Side-chain substitutions in a minibinder against a polyketide cyclase family protein

The target is a polyketide cyclase/dehydrase/lipid transport protein from Pseudonocardiaceae.

Target sequence: MPTPKEPDASGSIHIDASPEQVYSLISDPGVMAELAGEYEGFRWLDGAAEVAPGVRFRGRNRHGFIRWSTTATVTDAAEGEKFAFDVGVGPIRVSRWQYDIEPDGDGCRVVESTWDRRVAPIRVITGVAIGTPDRAGLNKRNIAKTLAGLKQRAEAVTAD

Starting binder sequence: GLTLAELERQEAAIAEGLEEFLREFREHADPANEEAREDYREMHAFFLIAKRKFRAEIRRARQ

Here is the predicted structure of the unmutated complex.
Amino acid sequence: MPTPKEPDASGSIHIDASPEQVYSLISDPGVMAELAGEYEGFRWLDGAAEVAPGVRFRGRNRHGFIRWSTTATVTDAAEGEKFAFDVGVGPIRVSRWQYDIEPDGDGCRVVESTWDRRVAPIRVITGVAIGTPDRAGLNKRNIAKTLAGLKQRAEAVTAD
Amino acid sequence: GLTLAELERQEAAIAEGLEEFLREFREHADPANEEAREDYREMHAFFLIAKRKFRAEIRRARQ
């Protein structure tokens, strides 16, 4: 296995809220479904009610008129520090998503990163079928949008 | 753009990839599991959509 590579897309933002407050939003797929550009909804699998490593959730995605489902498996759930999950469709690896949170002044800095884990044939097929040949570029734009929405949401809660 | 020969080579590679992908699904997916069956149907649909789009592109390149 090669060493971990740079993400295929990433972005960061400063948020005027505590790491713990931001983590509570990030680790709630229902909140993230409202903020993400391609995510329409989710359900926890196997009776899970809260995030922890090994917990799975099934997401419903959309781009244009194309809809598809994926399964995410949580790999990291370190409160106030890191939330990450691997995404797949059955045995097919699709991506990894990771949020890193660190203190920054009186608030925090959040980095959202994604790695494309699709083998080349799957990358071509899904990119053509969905109409997203530049997945990294699209993901960069979606990350920026998600982080801006997260900032707004987290700061609204704290603004009291 | 891709040449006609490149498009045809990619279409053939997609067809071979589909067979390999479906074989992997049968080897690793529990057929009694509804989640696995849904995953199979969705990926198979993606393959068919991609195939249709490639064939349309090949038809345009042959004009």
């Amino acid at each position: 296995m090669p060493t971990p590579k740079e993400p295929d897309a990433s972005g960061s933002i400063h948020i005027d809220a505590s790491p713990e407050q931001v983590y509570s939003l990030i680790s709630d797929p229902g909140v993230m479904a409202e903020l993400a550009g391609e995510y329409e909804g989710f359900r926890w699998l196997d009776g899970a009610a809260e995030v922890a490593p090994g917990v799975r959730f099934r997401g419903r995605n959309r781009h244009g008129f194309i809809r598809w489902s994926t399964t995410a498996t949580v790999t990291d759930a370190a409160e106030g520090e890191k939330f990450a999950f691997d995404v797949g469709v059955g045995p097919i690896r699709v991506s990894r998503w990771q949020y890193d949170i660190e203190p920054d002044g009186d608030g925090c800095r959040v980095v959202e990163s994604t790695w494309d884990r699709r083998v080349a044939p799957i990358r071509v097929i899904t990119g053509v079928a969905i109409g997203t040949p530049d997945r990294a570029g699209l993901n960069k734009r979606n990350i920026a949008k998600t982080l801006a929405g997260l900032k707004q949401r987290a700061e609204a809660v704290t603004a009291d | 753009g891709l040449t006609l020969a490149e498009l045809e080579r990619q279409e053939a590679a997609i067809a071979e990839g589909l067979e390999e992908f479906l074989r992997e699904f049968r080897e690793h997916a529990d057929p009694a599991n509804e989640e696995a069956r849904e995953d199979y149907r969705e990926m198979h649909a993606f393959f068919l959509i991609a195939k249709r789009k490639f064939r349309a592109e090949i038809r345009r390149a042959r004009q």

Every structure and every effect on binding described here is predicted by computation, not measured.

Step 1. D39M, in the binder's second helix, lowers predicted affinity relative to the starting design. Binder Asp39 forms a salt bridge with target Arg58, lies against Val89 and Gly90, and hydrogen-bonds to the Gly90 backbone. The methionine variant cannot be placed reliably on the target, so its contacts are unknown. A likely reason for the loss is that methionine cannot reproduce the polar interactions of a carboxylate. The starting design remains the parent, meaning the best design so far, on which the next substitution is made.

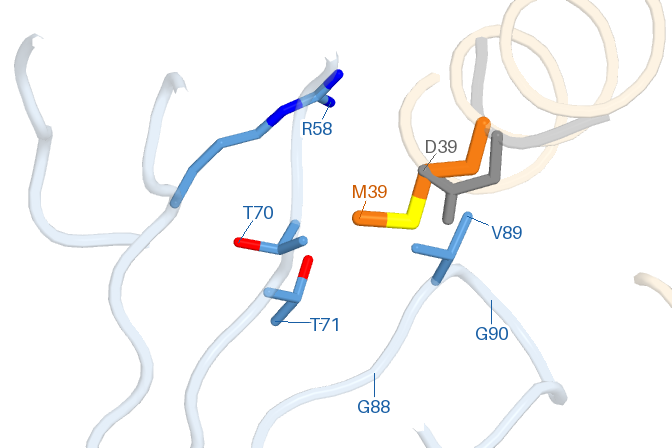
D39M near target Arg58, Val89 and Gly90, with the old side chain in gray, the new one in orange and target residues in blue. In every panel, a dashed line is a polar contact in that particular model; the text follows the consensus of the predictions, so the two can differ.

Step 2. K53R leaves predicted affinity about the same. From further along helix 2, binder Lys53 hydrogen-bonds to the backbone of target Val128 and Ala129 and rests against Val128. Arginine does likewise, which suggests that either long side chain tipped with hydrogen-bond donors can serve. The parent keeps lysine.

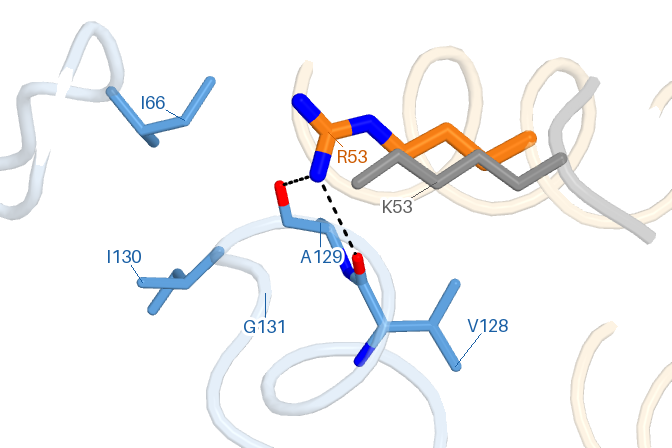
K53R beside target Val128, Ala129 and Ile130.

Step 3. The predicted effect of E19R is positive. Neither glutamate nor arginine at this helix 1 position makes lasting contact with the target. Elsewhere, binder Glu35 gains a salt bridge to target Arg43 and loses its hydrogen bond to Thr71. Binder Asp39 stops packing against target Gly90, and binder Lys53 loses its bond to the target's Ala129 backbone. These mixed shifts do not clearly explain the gain, and the charge reversal may act indirectly. E19R is carried forward.

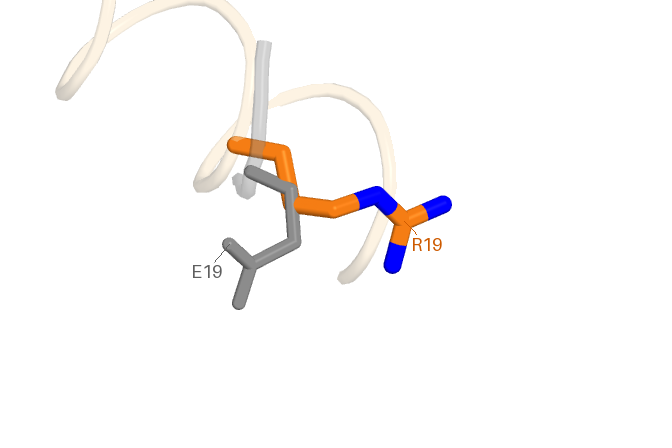
E19R, with no target residue near enough to be drawn.

Step 4. E42W gives a poorer predicted binder than the parent. On helix 2, Glu42 pairs with target Arg60, hydrogen-bonds to the Ser69 backbone and touches Trp68. Tryptophan lies against target Arg67, Trp68 and Ser69 but makes neither polar interaction, and binder Glu35 loses its bridge to target Arg43. The added packing apparently does not repay the loss of polar partners, and Glu42 stays.

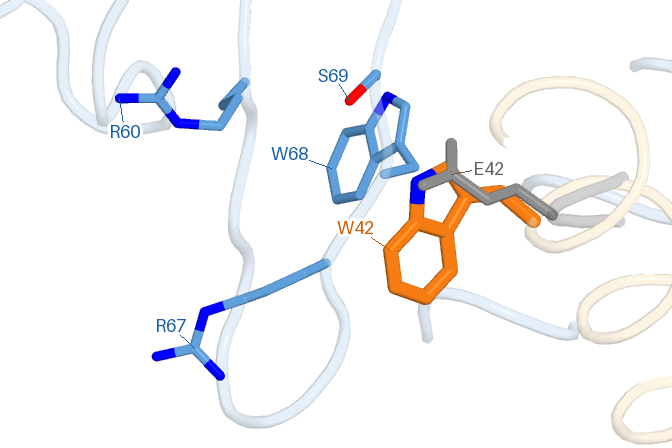
E42W among target Arg60, Arg67, Trp68 and Ser69.

Step 5. With M43K, predicted affinity is far lower. Binder Met43, on helix 2, sits against target Val89, whereas the lysine variant has no dependable bound arrangement to inspect. The two side chains are similar in length, but lysine ends in a charge. The probable cost is that of taking this charge out of water and pressing it against a nonpolar surface. The parent is unchanged.

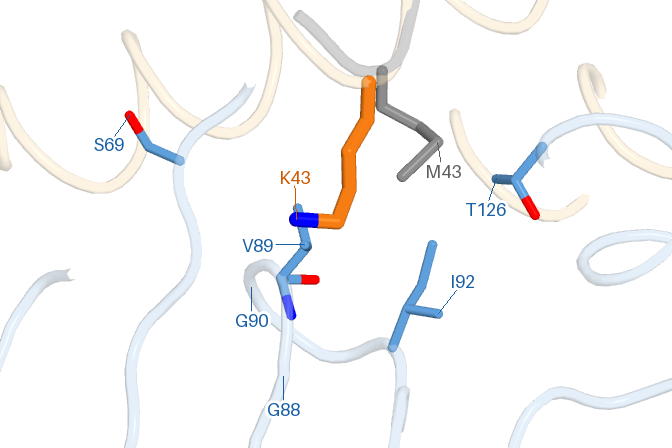
M43K, with the variant laid onto the parent's pose, near target Val89, Ile92 and Thr126.

Step 6. D39S has a negative predicted effect. Serine still touches target Val89, but the salt bridge to Arg58 and the hydrogen bond to the Gly90 backbone are gone. Binder Glu35 trades target Arg43 for Thr71, and binder Glu42 gains a hydrogen bond to target Ser69. Since both a small polar residue and the longer, nonpolar methionine fall short at position 39, the carboxylate itself seems to matter. Asp39 is retained.

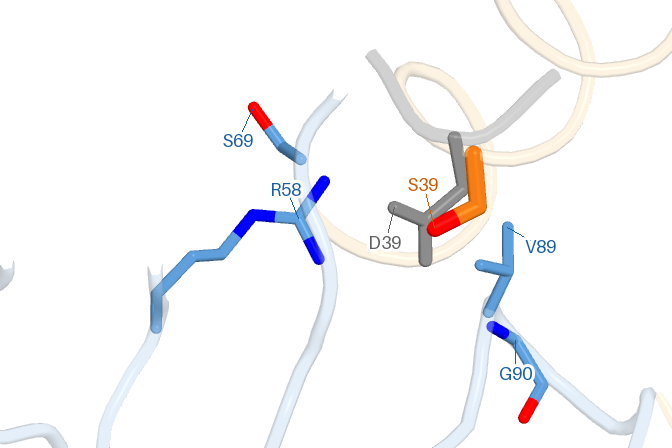
D39S with target Arg58, Ser69, Val89 and Gly90.

Step 7. The F46W variant is a poorer predicted binder. Phe46, on helix 2, fits among the hydrophobic target residues Ile66, Trp68, Ala129 and Ile130. Tryptophan keeps Trp68 but otherwise meets Val89 and Thr126, while binder Glu35 shifts from target Arg43 to Arg58 and Thr71. The larger ring probably cannot settle where the phenyl ring does, a reminder that hydrophobic surfaces must also match in shape. The parent keeps Phe46.

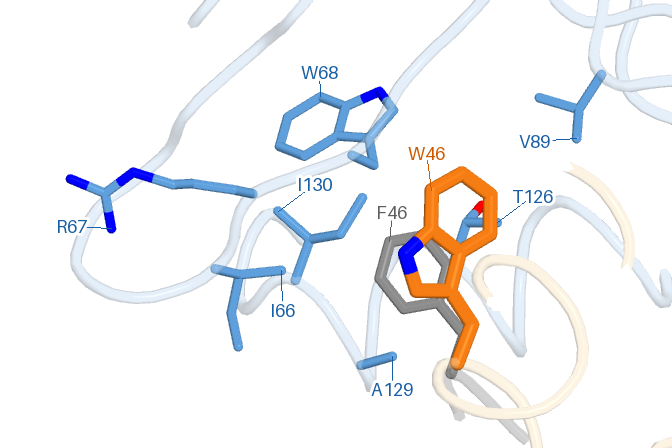
F46W surrounded by target Ile66, Trp68, Val89, Thr126, Ala129 and Ile130.

Step 8. F47Y raises predicted affinity. Binder Phe47, the next residue on helix 2, contacts target Ile122 and Ile125, and tyrosine retains only Ile125. The contacts do not account for the improvement. The hydroxyl might suit a partly exposed position, but it shows no hydrogen bond to the target. F47Y joins E19R in the parent.

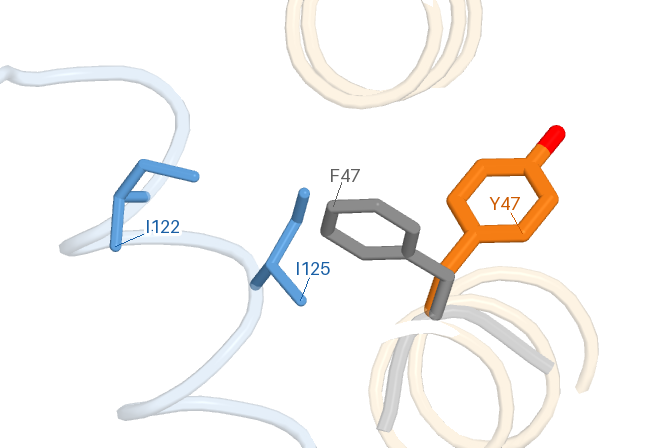
F47Y next to target Ile122 and Ile125.

Step 9. E20I makes a better predicted binder. Glu20, on helix 1, has no persistent partner on the target, whereas isoleucine nestles against target Val119, Pro121 and Ile122. This nonpolar patch offers little to a carboxylate, so covering it with a hydrocarbon side chain plausibly supplies the gain. The parent now carries E19R+E20I+F47Y.

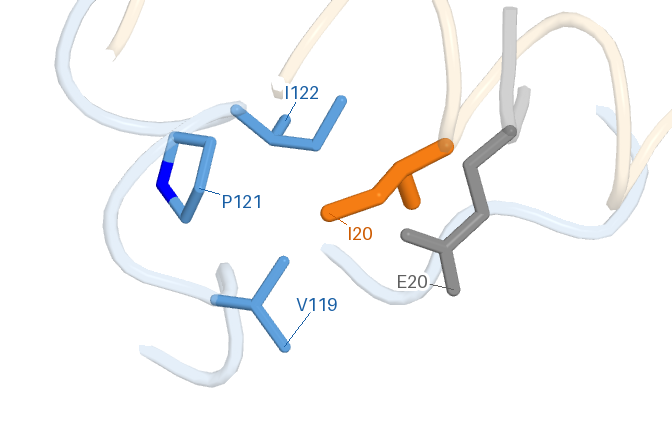
E20I beside target Val119, Pro121 and Ile122.

Step 10. The predicted effect of E38D is neutral. Binder Glu38, on helix 2, forms a salt bridge with target Arg58, which the shorter aspartate only grazes. Binder Phe46 also loses touch with target Ile66. This bridge appears dispensable, perhaps because binder Asp39 engages the same arginine. The substitution is not kept.

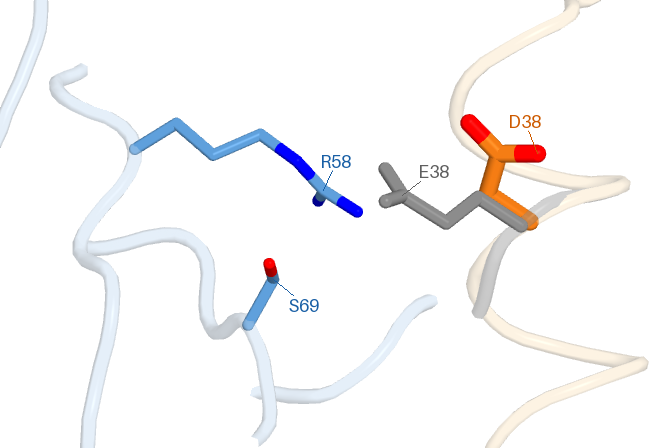
E38D near target Arg58 and Ser69.

Step 11. E16R produces no appreciable change in predicted affinity. At this helix 1 position, glutamate and arginine both lean on target Pro121, and in the variant binder Phe21 also reaches target Ile122. Contact with proline probably relies on the side chain's methylene groups, which are present whatever the charge at the tip. Glu16 remains.

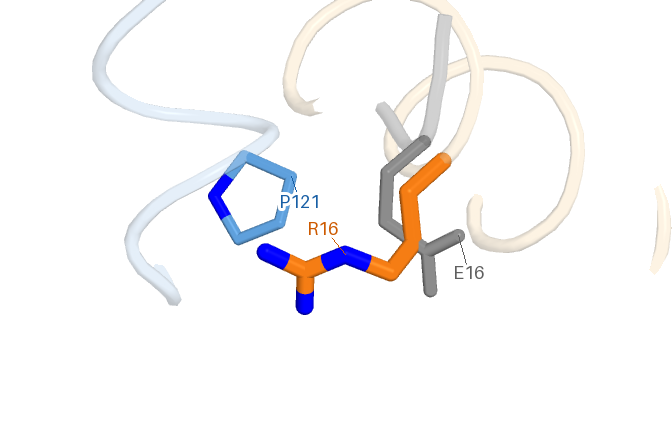
E16R alongside target Pro121.

Step 12. E38Y is neither a better nor a poorer predicted binder than the parent. Tyrosine replaces the salt bridge to target Arg58 with a hydrogen bond to Arg60. Meanwhile binder Glu35 loses its bridge to target Arg43, and binder Phe46 its contact with target Ile66. Taken with E38D, this suggests that position 38 tolerates changes in both size and charge. The parent stays as it is.

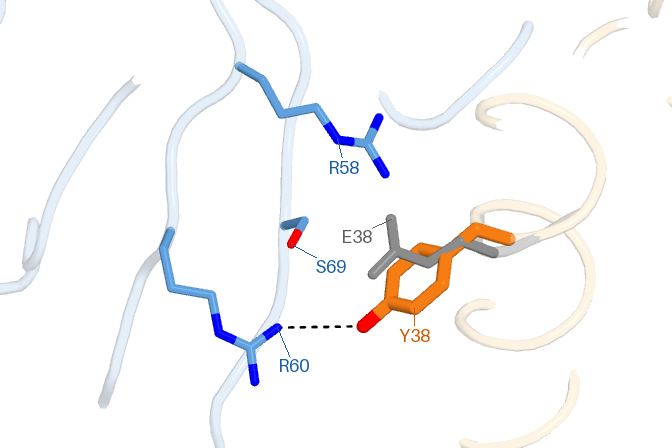
E38Y with target Arg58, Arg60 and Ser69.

Step 13. Predicted affinity is higher with F54T. Binder Phe54, late in helix 2, touches target Val128 in the starting design but has no stable contact in the current parent, and threonine only brushes that valine. The new packing appears on helix 1, where Gln10 meets target Val128 and Phe21 meets target Ile122 and Ile125. Removing a bulky, idle ring may let helix 1 settle more closely against the target. F54T is added to the parent.

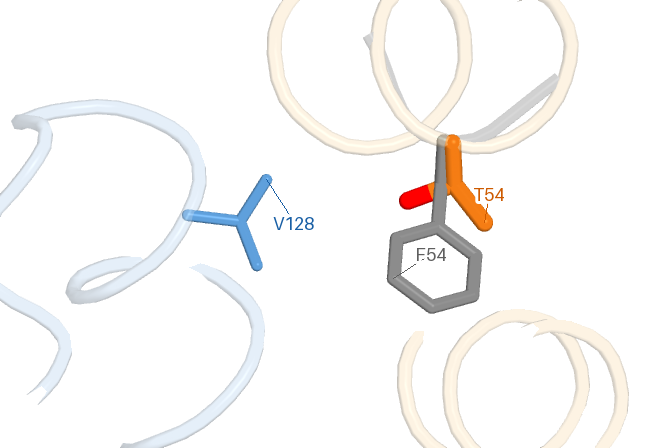
F54T near target Val128.

Step 14. I20L leaves predicted affinity essentially level. Binder Ile20 spans target Val119, Pro121 and Ile122, while leucine touches only Ile122. Binder Glu38 also picks up a salt bridge to target Arg60 and a hydrogen bond to Ser69. Those additions might offset the narrower packing, or contact with Ile122 might be sufficient. The parent keeps isoleucine.

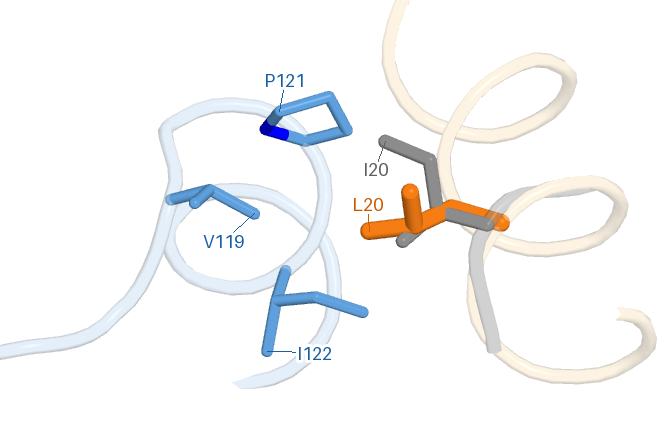
I20L with target Val119, Pro121 and Ile122.

Step 15. For I20T, the predicted effect is also neutral. Threonine, like leucine, keeps only the contact with target Ile122, this time with no gains elsewhere. The simplest reading of all the variants at position 20 is that an uncharged side chain able to reach Ile122 is enough. Ile20 is again retained.

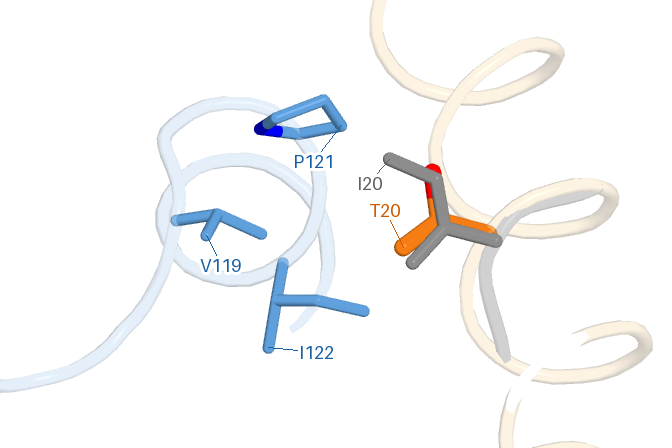
I20T next to target Val119, Pro121 and Ile122.

Step 16. E42D leaves predicted affinity much as it was. In this parent, Glu42 no longer pairs with target Arg60, and aspartate preserves both its packing against Trp68 and its hydrogen bond to the Ser69 backbone. Binder Glu38 gains a hydrogen bond to target Ser69, and binder Glu35 loses its bridge to target Arg56. Both acids make the backbone bond that tryptophan lacks, so that bond may be what counts at position 42. The substitution is not carried forward.

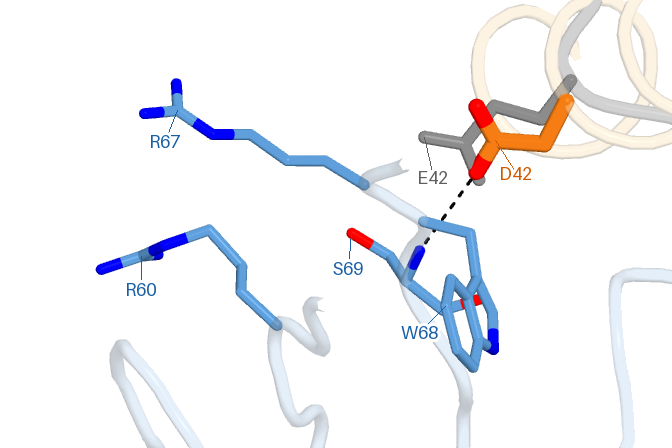
E42D among target Arg60, Arg67, Trp68 and Ser69.

The best design of the series is the parent established at step 13, E19R+E20I+F47Y+F54T, which is a far better predicted binder than the starting design. Its interface is modelled with confidence.

Final binder sequence: GLTLAELERQEAAIAEGLRIFLREFREHADPANEEAREDYREMHAFYLIAKRKTRAEIRRARQ

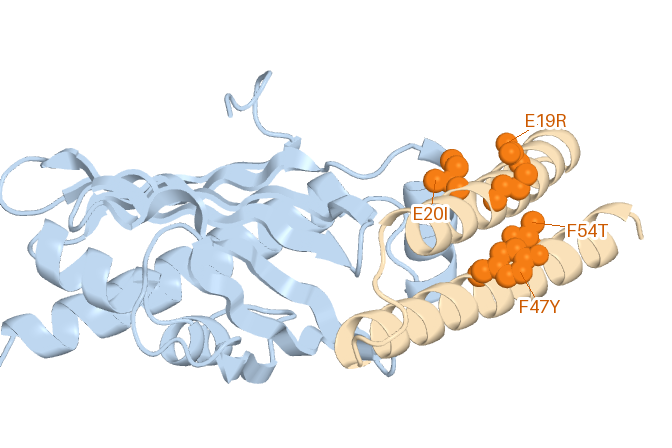
The whole final complex, with the target in pale blue, the binder in pale orange and the side chains of E19R+E20I+F47Y+F54T as orange spheres.

Against this target, the predictions favor a binder whose second helix combines hydrophobic packing with well-placed carboxylates. Position 43 suits a nonpolar residue such as methionine, which in the final model lies against target Val89, Ile122 and Thr126. Position 46 suits phenylalanine, fitted among target Ile66, Trp68, Ala129 and Ile130. Aspartate is favored at 39, where it engages target Arg58 and the Gly90 backbone, and either acid serves at 42 to bond with the target's Ser69 backbone. At 53, lysine or arginine reaches the backbone of target Val128 and Ala129.

Around this core, the predictions favor an uncharged residue at 20 that touches target Ile122, and threonine over phenylalanine at 54. They also favor tyrosine at 47 and arginine at 19, for reasons the contacts leave open. Binder Phe21 and Phe25 cover target Ile92, and binder Glu35 pairs with target arginines, but no substitution tests these positions. Positions 16 and 38 tolerate the replacements tried. The changes to avoid, by these predictions, are removing the carboxylate at 39, placing tryptophan at 42 or 46 and, above all, putting a charged lysine into the nonpolar site at 43.